Researcher: How does an antibody grip helices on which charged and polar side chains are mixed with oily ones? Covering nonpolar surface pays, but taking water from a polar group costs energy unless the binder supplies a partner. That is the problem posed by prefoldin subunit beta from Thermoplasma acidophilum.

The target sequence is: MVEPNISAYLQNQLRQAQELEENIEKLATQRYQLDLSLKEMQKTLDELNKLDDNTPIYRTVGSILYRVQDKKKLVDELDEQIELTKIRLSTLEKQQKSLEEKYKELQNAIRDRYNQENKKGATS

The starting antibody Fv is: VH: EVQLLESGGGLVQPGGSLRLSCAASGFLVSPNRMSWVRQAPGKGLEWVSSIKAFSDNTYYADSVKGRFTISRDNSKNTLYLQMNSLRAEDTAVYYCARLGGMLKIPSLGGNVWGQGTTVTVSS VL: QAVLTQPASLSASPGASASLTCTLRSGVHVPVYSIYWYQQKPGSPPQYLLRYLTDTQKQQGSGVPSRFSGSKDASANAGILLISGLQSEDEADYYCMIIRSDRLVFGGGTKLTVL

Co-folded model of the target and the binder:
């Protein structure tokens, strides 16, 4: 039979570490999806800017394809969405860096606490 | 220091049952994701089942769902795999493992494998 | 379609480098997963080598030489294990793994031969 010497305090720290790991992974997924969307929007904008004003442009709205009547309005809307997406990406990047720093600090605290508790256990 | 030791493997007929045990030493199983991974002779690693850290949530590969049950006994610091309705294709070395995670402290988390226990399903 | 695909075998000379790939299936995107790498020698259980998520989120296994490193090739949707300065003891099977929706997924493994 194994008798591990891990306190309730240390077990709670380990639970916190697992929660941070899950949140870091979740943010990485969210950032990836937004980055793909941003790159798609930027590519779309680049292609729109290459077209003559007379080139027919169509967009999908649900299951229906519409001819765009006002190219400038479409470009303006796309520019706005690109900027909003950049802001959201910046926010997620900062959040992920903050969680990664908290994880680093927690890991150090866990290591210190484990060493302290096992030093006492070793003397008994 | 950190060890996983599997037991309970053996020869069994198709349709039979076995219960595998995995004794952990040097760390607690309850705060960790614990997994069973098998390897058929000459084949690669195949995940079988996991039990999630700090919860009762269990997960199974489609090939074993409904036939196998993972559990743990925290008072004995032991992981189990109950295998029912065994088939020839279940023949493998079964590893107990603590897999995944980001923690760098081996006695508390990280990646460790047991030595494996052999299950042979043959008539 | 397998979620993780590894070449079945790879050969390289002592002192050279080997680049082992772990390609994720279309729709499973490599930047969002930690890629775990394991080494297995004949007759032995696997052993943990390293984890790679990003350059600032990675981990070397205890006692694993620094000549083992992880990276990703986003354009190929692949995790990469690089082994530099190959030694005969590096001859082994190598497996990648990800955790996806609380399920563990292994690649088929690559047999590395050092000639």
């Amino acid at each position: 039979m194994v008798e591990p010497n891990i306190s309730a305090y240390l077990q709670n720290q380990l639970r916190q570490a697992q929660e941070l790991e899950e949140n870091i992974e979740k943010l990485a997924t969210q950032r990836y999806q937004l980055d793909l969307s941003l790159k798609e929007m930027q590519k779309t904008l680049d292609e729109l800017n290459k077209l003559d004003d007379n080139t027919p442009i169509y967009r999908t709205v649900g299951s229906i394809l519409y001819r765009v009547q006002d190219k400038k309005k479409l470009v303006d809307e796309l520019d706005e969405q690109i900027e909003l997406t950049k802001i959201r990406l910046s926010t997620l990047e900062k959040q992920q860096k903050s969680l990664e720093e908290k994880y680093k600090e927690l890991q150090n605290a866990i290591r210190d606490r484990y060493n302290q508790e096992n030093k006492k256990g070793a003397t008994s | 220091e950190v060890q996983l030791l599997e037991s309970g493997g053996g020869l069994v007929q198709p349709g039979g049952s076995l219960r595998l045990s995995c004794a952990a030493s040097g760390f607690l199983v309850s705060p960790n994701r614990m997994s069973w991974v098998r390897q058929a002779p000459g084949k690669g690693l195949e995940w079988v089942s996991s039990i999630k850290a700090f919860s009762d949530n269990t997960y199974y590969a489609d090939s074993v769902k409904g036939r196998f049950t993972i559990s743990r006994d925290n008072s004995k610091n032991t992981l189990y795999l109950q295998m029912n309705s065994l088939r020839a294709e279940d023949t493998a070395v079964y590893y107990c493992a603590r897999l995944g995670g980001m923690l760098k402290i081996p006695s508390l988390g990280g990646n460790v494998w047991g030595q494996g226990t052999t299950v042979t399903v043959s008539s | 379609q397998a979620v993780l695909t590894q070449p079945a075998s790879l050969s390289a000379s002592p002192g050279a480098s080997a680049s082992l790939t772990c390609t994720l299936r279309s729709g499973v995107h490599v930047p969002v997963y930690s890629i775990y790498w394991y080494q297995q020698k004949p007759g032995s259980p696997p052993q943990y080598l390293l984890r790679y998520l990003t350059d600032t989120q990675k981990q070397q296994g205890s006692g694993v030489p620094s000549r083992f490193s992880g990276s990703k090739d986003a354009s190929a949707n692949a995790g990469i294990l690089l082994i530099s300065g190959l030694q005969s003891e590096d001859e082994a099977d190598y497996y990648c793994m990800i955790i996806r929706s609380d399920r563990l997924v292994f690649g088929g493994g690559t047999k590395l031969t050092v000639l």

Modeller: Every structure and every verdict on binding here comes from computation, not from experiment. Binder residues are marked HC for the heavy chain or LC for the light chain, and numbering runs sequentially along each chain instead of following an antibody scheme. Each trial makes one swap in the working design, the best variant so far, and is compared with it.

Researcher: What does LC I99K, in CDR-L3, do?

Modeller: It is predicted to be harmless, with no real gain, so the working design stays as it is. Isoleucine only grazes target E25, and lysine does the same. Opposite charges might be expected to pair, but no salt bridge appears. Elsewhere, HC F54 picks up target Q11 while HC L108 loses target L10.

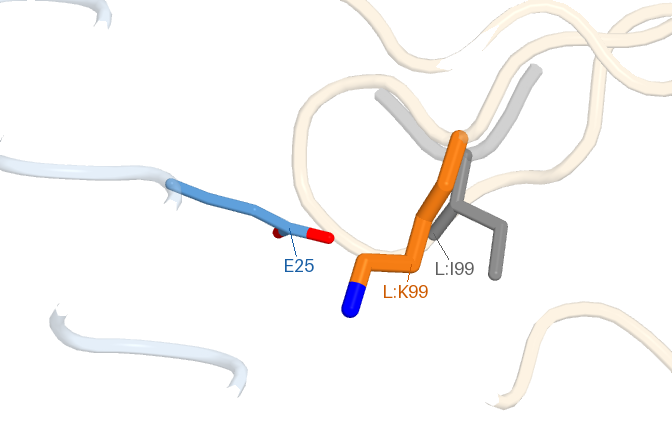
LC I99K is shown beside target E25, with the old side chain gray, the new one orange and the target blue. In every panel, a dashed line is a polar contact in that particular model; the discussion ignores those that don't recur across predictions.

Researcher: And LC I99L, at the same position?

Modeller: Predicted binding is about the same, and the swap is not kept. Leucine makes no lasting contact with the target. LC R51 gains a salt bridge to target E25 and LC L53 settles against that residue, but HC K52 loses its salt bridge to target E22, and HC L108 leaves target I6 and L10. These shifts may cancel out.

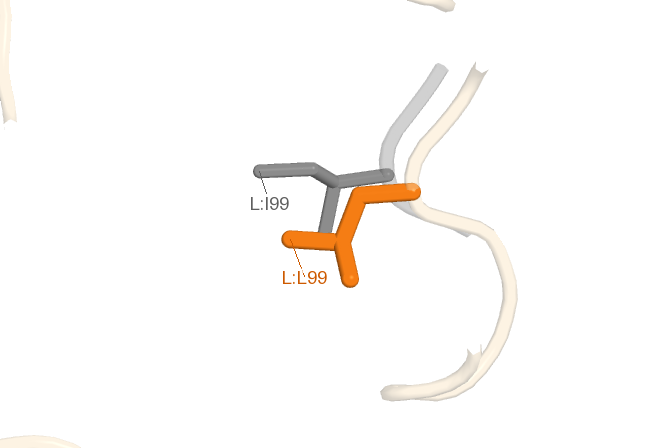
LC I99L is shown with no target residue near enough to draw.

Researcher: What about HC L108N, in CDR-H3?

Modeller: That is predicted to be very harmful, so leucine stays. It lies against target I6, L10, L14 and Y114, a largely hydrophobic group. The asparagine variant cannot be placed reliably on the target, so its contacts are unknown. A small polar amide is probably a poor match for such oily neighbours.

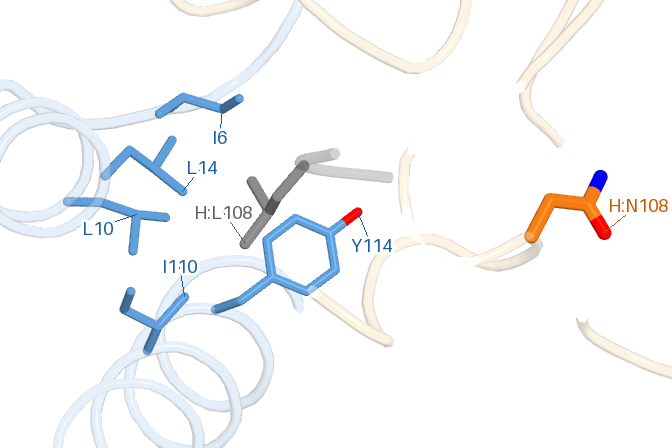
HC L108N is overlaid on the earlier design's pose, with target I6, L10, L14, I110 and Y114.

Researcher: How does HC I105L, in the same loop, fare?

Modeller: The variant is predicted to bind more weakly and is set aside. Isoleucine rests on target I110 and R111, whereas leucine yields no trustworthy bound structure. The two are equal in size and similarly hydrophobic, so the position of the branch may matter, either for the fit or for the shape of the loop.

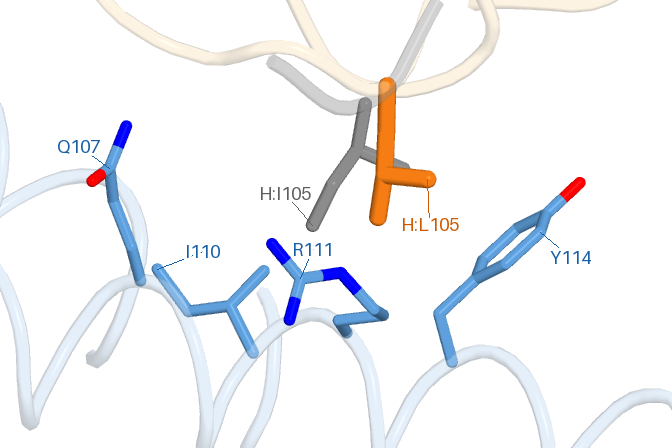
HC I105L is shown with target Q107, I110, R111 and Y114.

Researcher: What happens with HC K52T, in CDR-H2?

Modeller: Much weaker binding is predicted, and lysine is retained. It forms a salt bridge with target E22 that short, neutral threonine could not make, and the variant's placement is uncertain. Yet that bridge also disappears with LC I99L at no overall cost, so the contact alone does not explain a drop this large.

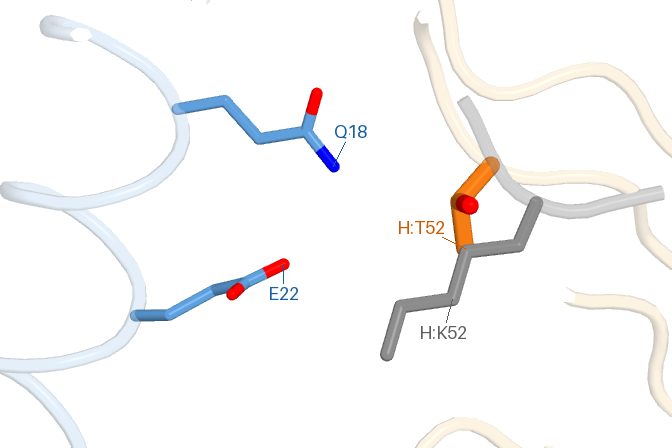
HC K52T appears with target Q18 and E22.

Researcher: And HC F54Q, also in CDR-H2?

Modeller: This swap is predicted to be strongly harmful and is dropped. The phenylalanine ring lies across target L14 and R15, while glutamine gives no dependable arrangement to inspect. A broad ring can cover both a leucine and the hydrocarbon stem of an arginine, which a flexible amide probably does poorly.

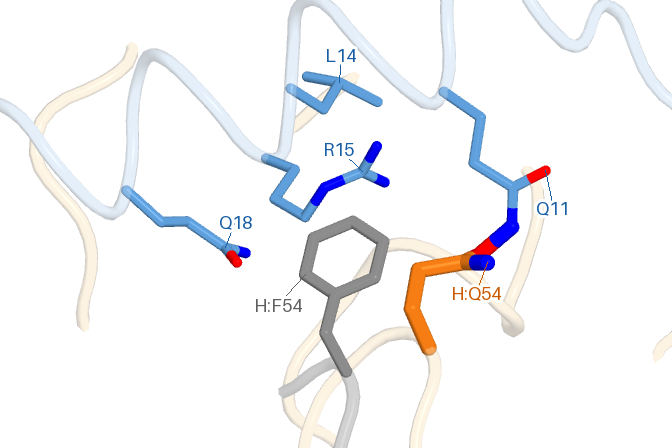
HC F54Q is shown with target Q11, L14, R15 and Q18.

Researcher: What does HC F54Y do there?

Modeller: It is predicted to be harmful, though less so than glutamine, and is not adopted. Tyrosine keeps the ring that meets target L14 and R15 but adds a hydroxyl at its tip. That group may lack room or a partner, although the modelled complex is too uncertain to tell.

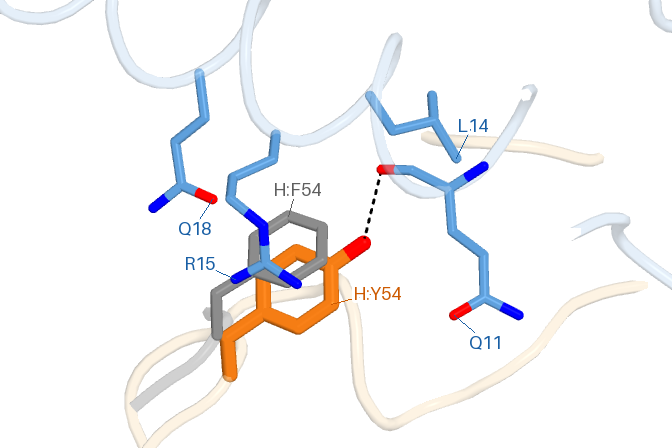
HC F54Y is drawn among target Q11, L14, R15 and Q18.

Researcher: Back in CDR-H3, what about HC S107P?

Modeller: Proline is predicted to be harmless, but it brings no advantage and serine stays. Serine touches target Y114 and hydrogen bonds to it, while proline keeps the touch without the bond. This suggests that the bond contributes little, or that a stiffer loop makes up for it.

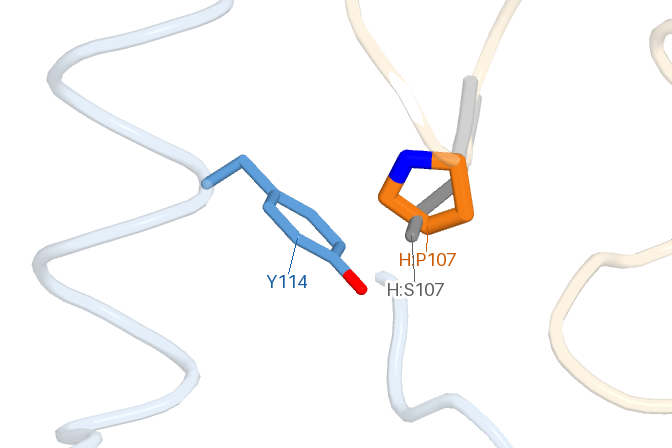
HC S107P is shown next to target Y114.

Researcher: How does HC L28Y, in CDR-H1, compare?

Modeller: Predicted binding hardly moves, so the working design is unchanged. Leucine meets target I6, in the loop near the target's N-terminus, and tyrosine spreads over target P4, N5 and I6. Meanwhile, the bridge from HC K52 to target E22 is lost. Touching more of the target does not necessarily give a net gain.

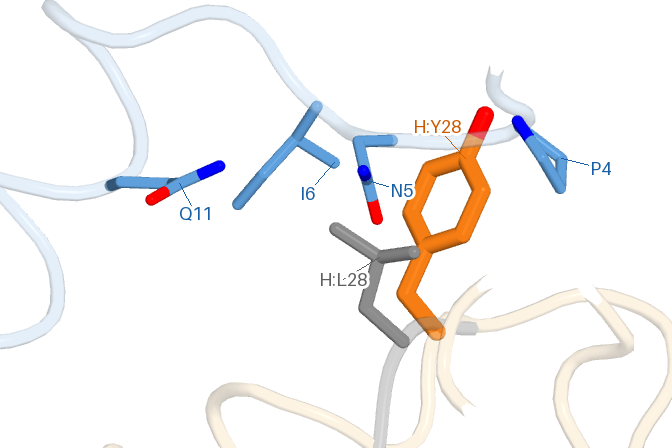
HC L28Y appears with target P4, N5, I6 and Q11.

Researcher: What comes of HC F54L, in CDR-H2?

Modeller: This variant is predicted to bind more weakly and is left behind. No reliable complex emerges to compare with phenylalanine's hold on target L14 and R15. Leucine does less damage than glutamine, which suggests that nonpolar character helps but cannot fully replace a wide, flat ring.

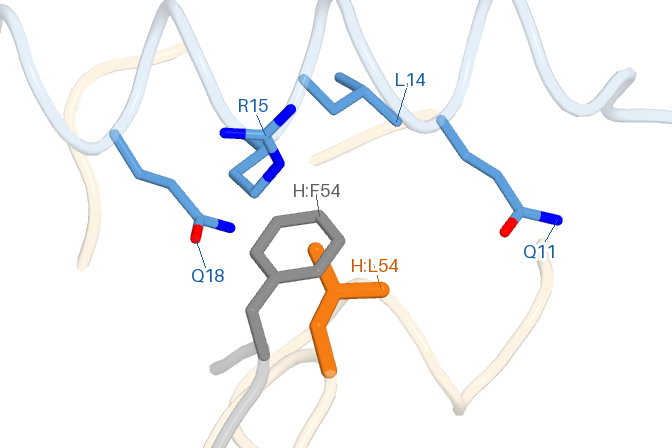
HC F54L is shown with target Q11, L14, R15 and Q18.

Researcher: And HC F54W?

Modeller: It is predicted to be helpful, and this variant becomes the working design. Where phenylalanine meets target L14 and R15, tryptophan lies against target Q11 and R15 and hydrogen bonds to target Q18. The backbone of HC P31 also bonds to target Q18, and framework residue HC N77 bonds to target E3. HC K52 loses its bridge to target E22, and HC L108 loses target L10. The indole probably suits this partly polar stretch of helix because it combines a large face with a hydrogen bond donor.

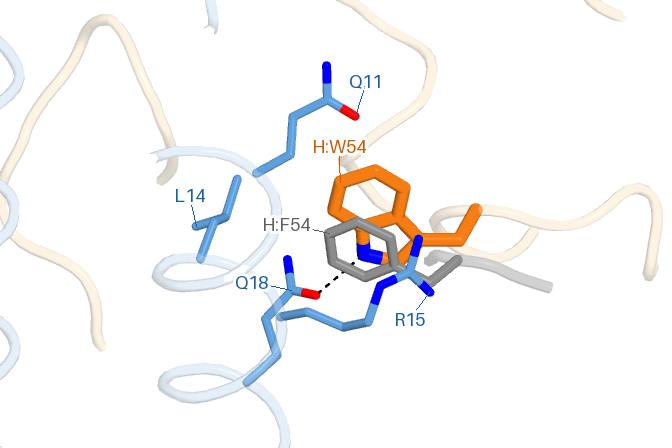
HC F54W is drawn among target Q11, L14, R15 and Q18.

Researcher: What does LC Q57W, in CDR-L2, do?

Modeller: The variant is predicted to bind more tightly, so the swap joins HC F54W in the working design. Glutamine touches target I24 and E100. Tryptophan keeps those and reaches target E21 and Y103 as well, spanning helical segments far apart in sequence. In addition, HC I105 meets target Y114 and LC R51 forms a salt bridge with target E25. The larger ring plausibly fills the space between the helices more completely.

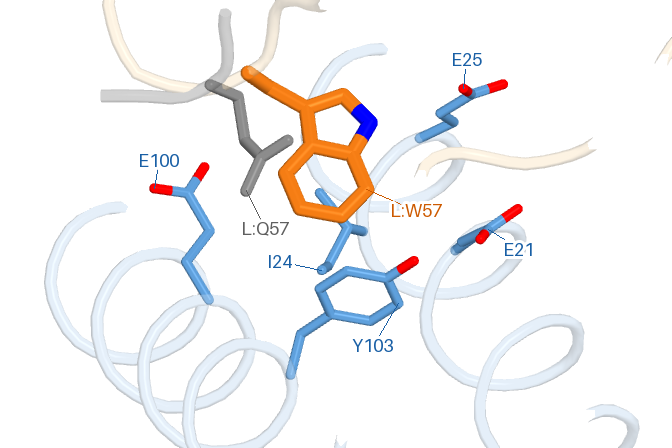
LC Q57W is shown with target E21, I24, E25, E100 and Y103.

Researcher: How about HC G101V, in CDR-H3?

Modeller: The predicted effect is neutral, and glycine remains. Glycine only brushes target E21, whereas valine presses against target Q18 and E21. Backbone hydrogen bonds to target Y103 and Q107 pass from HC L103 and HC K104 to HC M102, and LC R51 gains a bridge to target E21. The loop seems to trade one arrangement for another of similar worth.

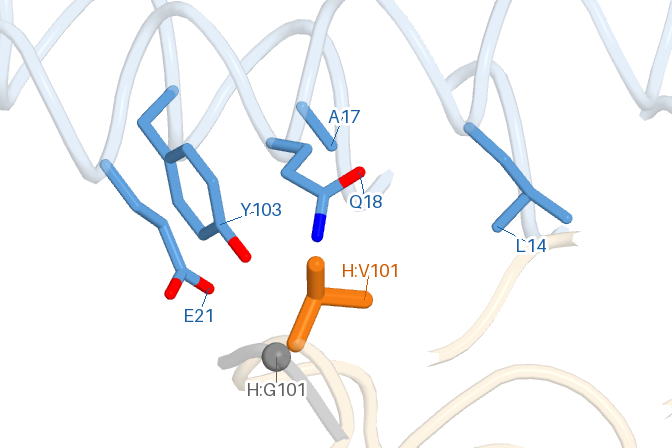
HC G101V appears with target L14, A17, Q18, E21 and Y103.

Researcher: And HC L108R, further along that loop?

Modeller: Arginine is predicted to be harmful, so it is not carried forward. In the working design, leucine now rests on target Y114. Arginine instead touches target I6 and forms a salt bridge with target E3, while HC P31 loses its contact with target L14 and its backbone bond to target Q18. The new charge pair apparently fails to repay what is lost on the helices.

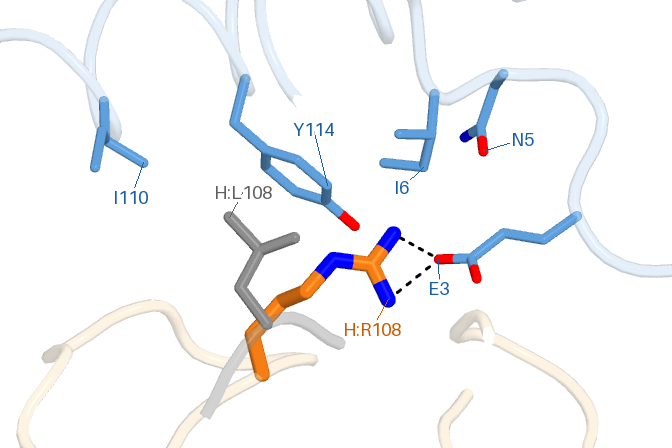
HC L108R is shown with target E3, N5, I6, I110 and Y114.

Researcher: What happens with LC R51K, in the framework?

Modeller: It is predicted to be harmless, with no benefit, and arginine stays. Both side chains form a salt bridge with target E25, so positive charge seems to matter more here than the group that carries it.

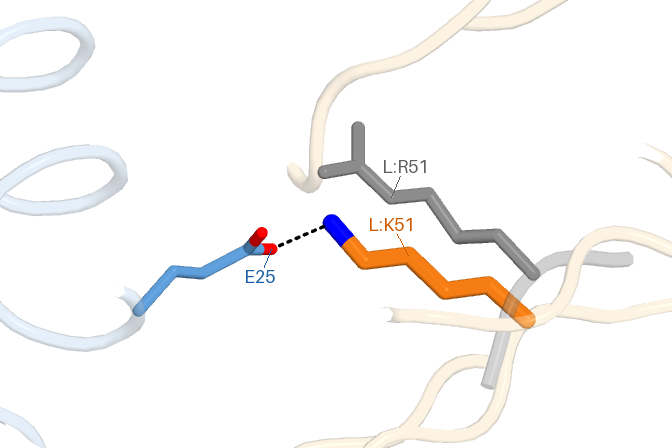
LC R51K is drawn beside target E25.

Researcher: Which design ranks highest overall?

Modeller: The one carrying HC F54W and LC Q57W, which is predicted to bind far more tightly than the start and has a confidently modelled interface.

Its sequence is: VH: EVQLLESGGGLVQPGGSLRLSCAASGFLVSPNRMSWVRQAPGKGLEWVSSIKAWSDNTYYADSVKGRFTISRDNSKNTLYLQMNSLRAEDTAVYYCARLGGMLKIPSLGGNVWGQGTTVTVSS VL: QAVLTQPASLSASPGASASLTCTLRSGVHVPVYSIYWYQQKPGSPPQYLLRYLTDTWKQQGSGVPSRFSGSKDASANAGILLISGLQSEDEADYYCMIIRSDRLVFGGGTKLTVL

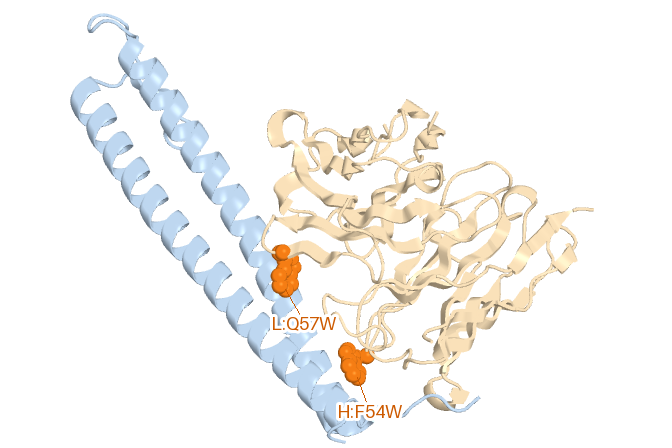
The whole final complex shows the target in pale blue and the binder in pale orange, with the HC F54W and LC Q57W side chains as orange spheres.

Researcher: So what does this target want from a binder?

Modeller: The predictions favor broad rings laid against its helices, with tryptophan at HC 54 over target Q11, L14, R15 and Q18, and at LC 57 over target E21, I24, E100 and Y103. In CDR-H3, they favor isoleucine at HC 105 and leucine at HC 108, both against target Y114. Lysine is preferred to threonine at HC 52 for reasons that remain unclear, and either arginine or lysine serves at LC 51.

The modelled interface also includes backbone bonds from HC M102, L103 and K104, and contacts from LC H29, P31 and V32 around target Y32, though no swap tests those positions. The swaps at HC 28, HC 101, HC 107 and LC 99 make little difference. The predictions argue against polar or charged replacements at HC 108, leucine at HC 105, and glutamine, leucine or tyrosine at HC 54.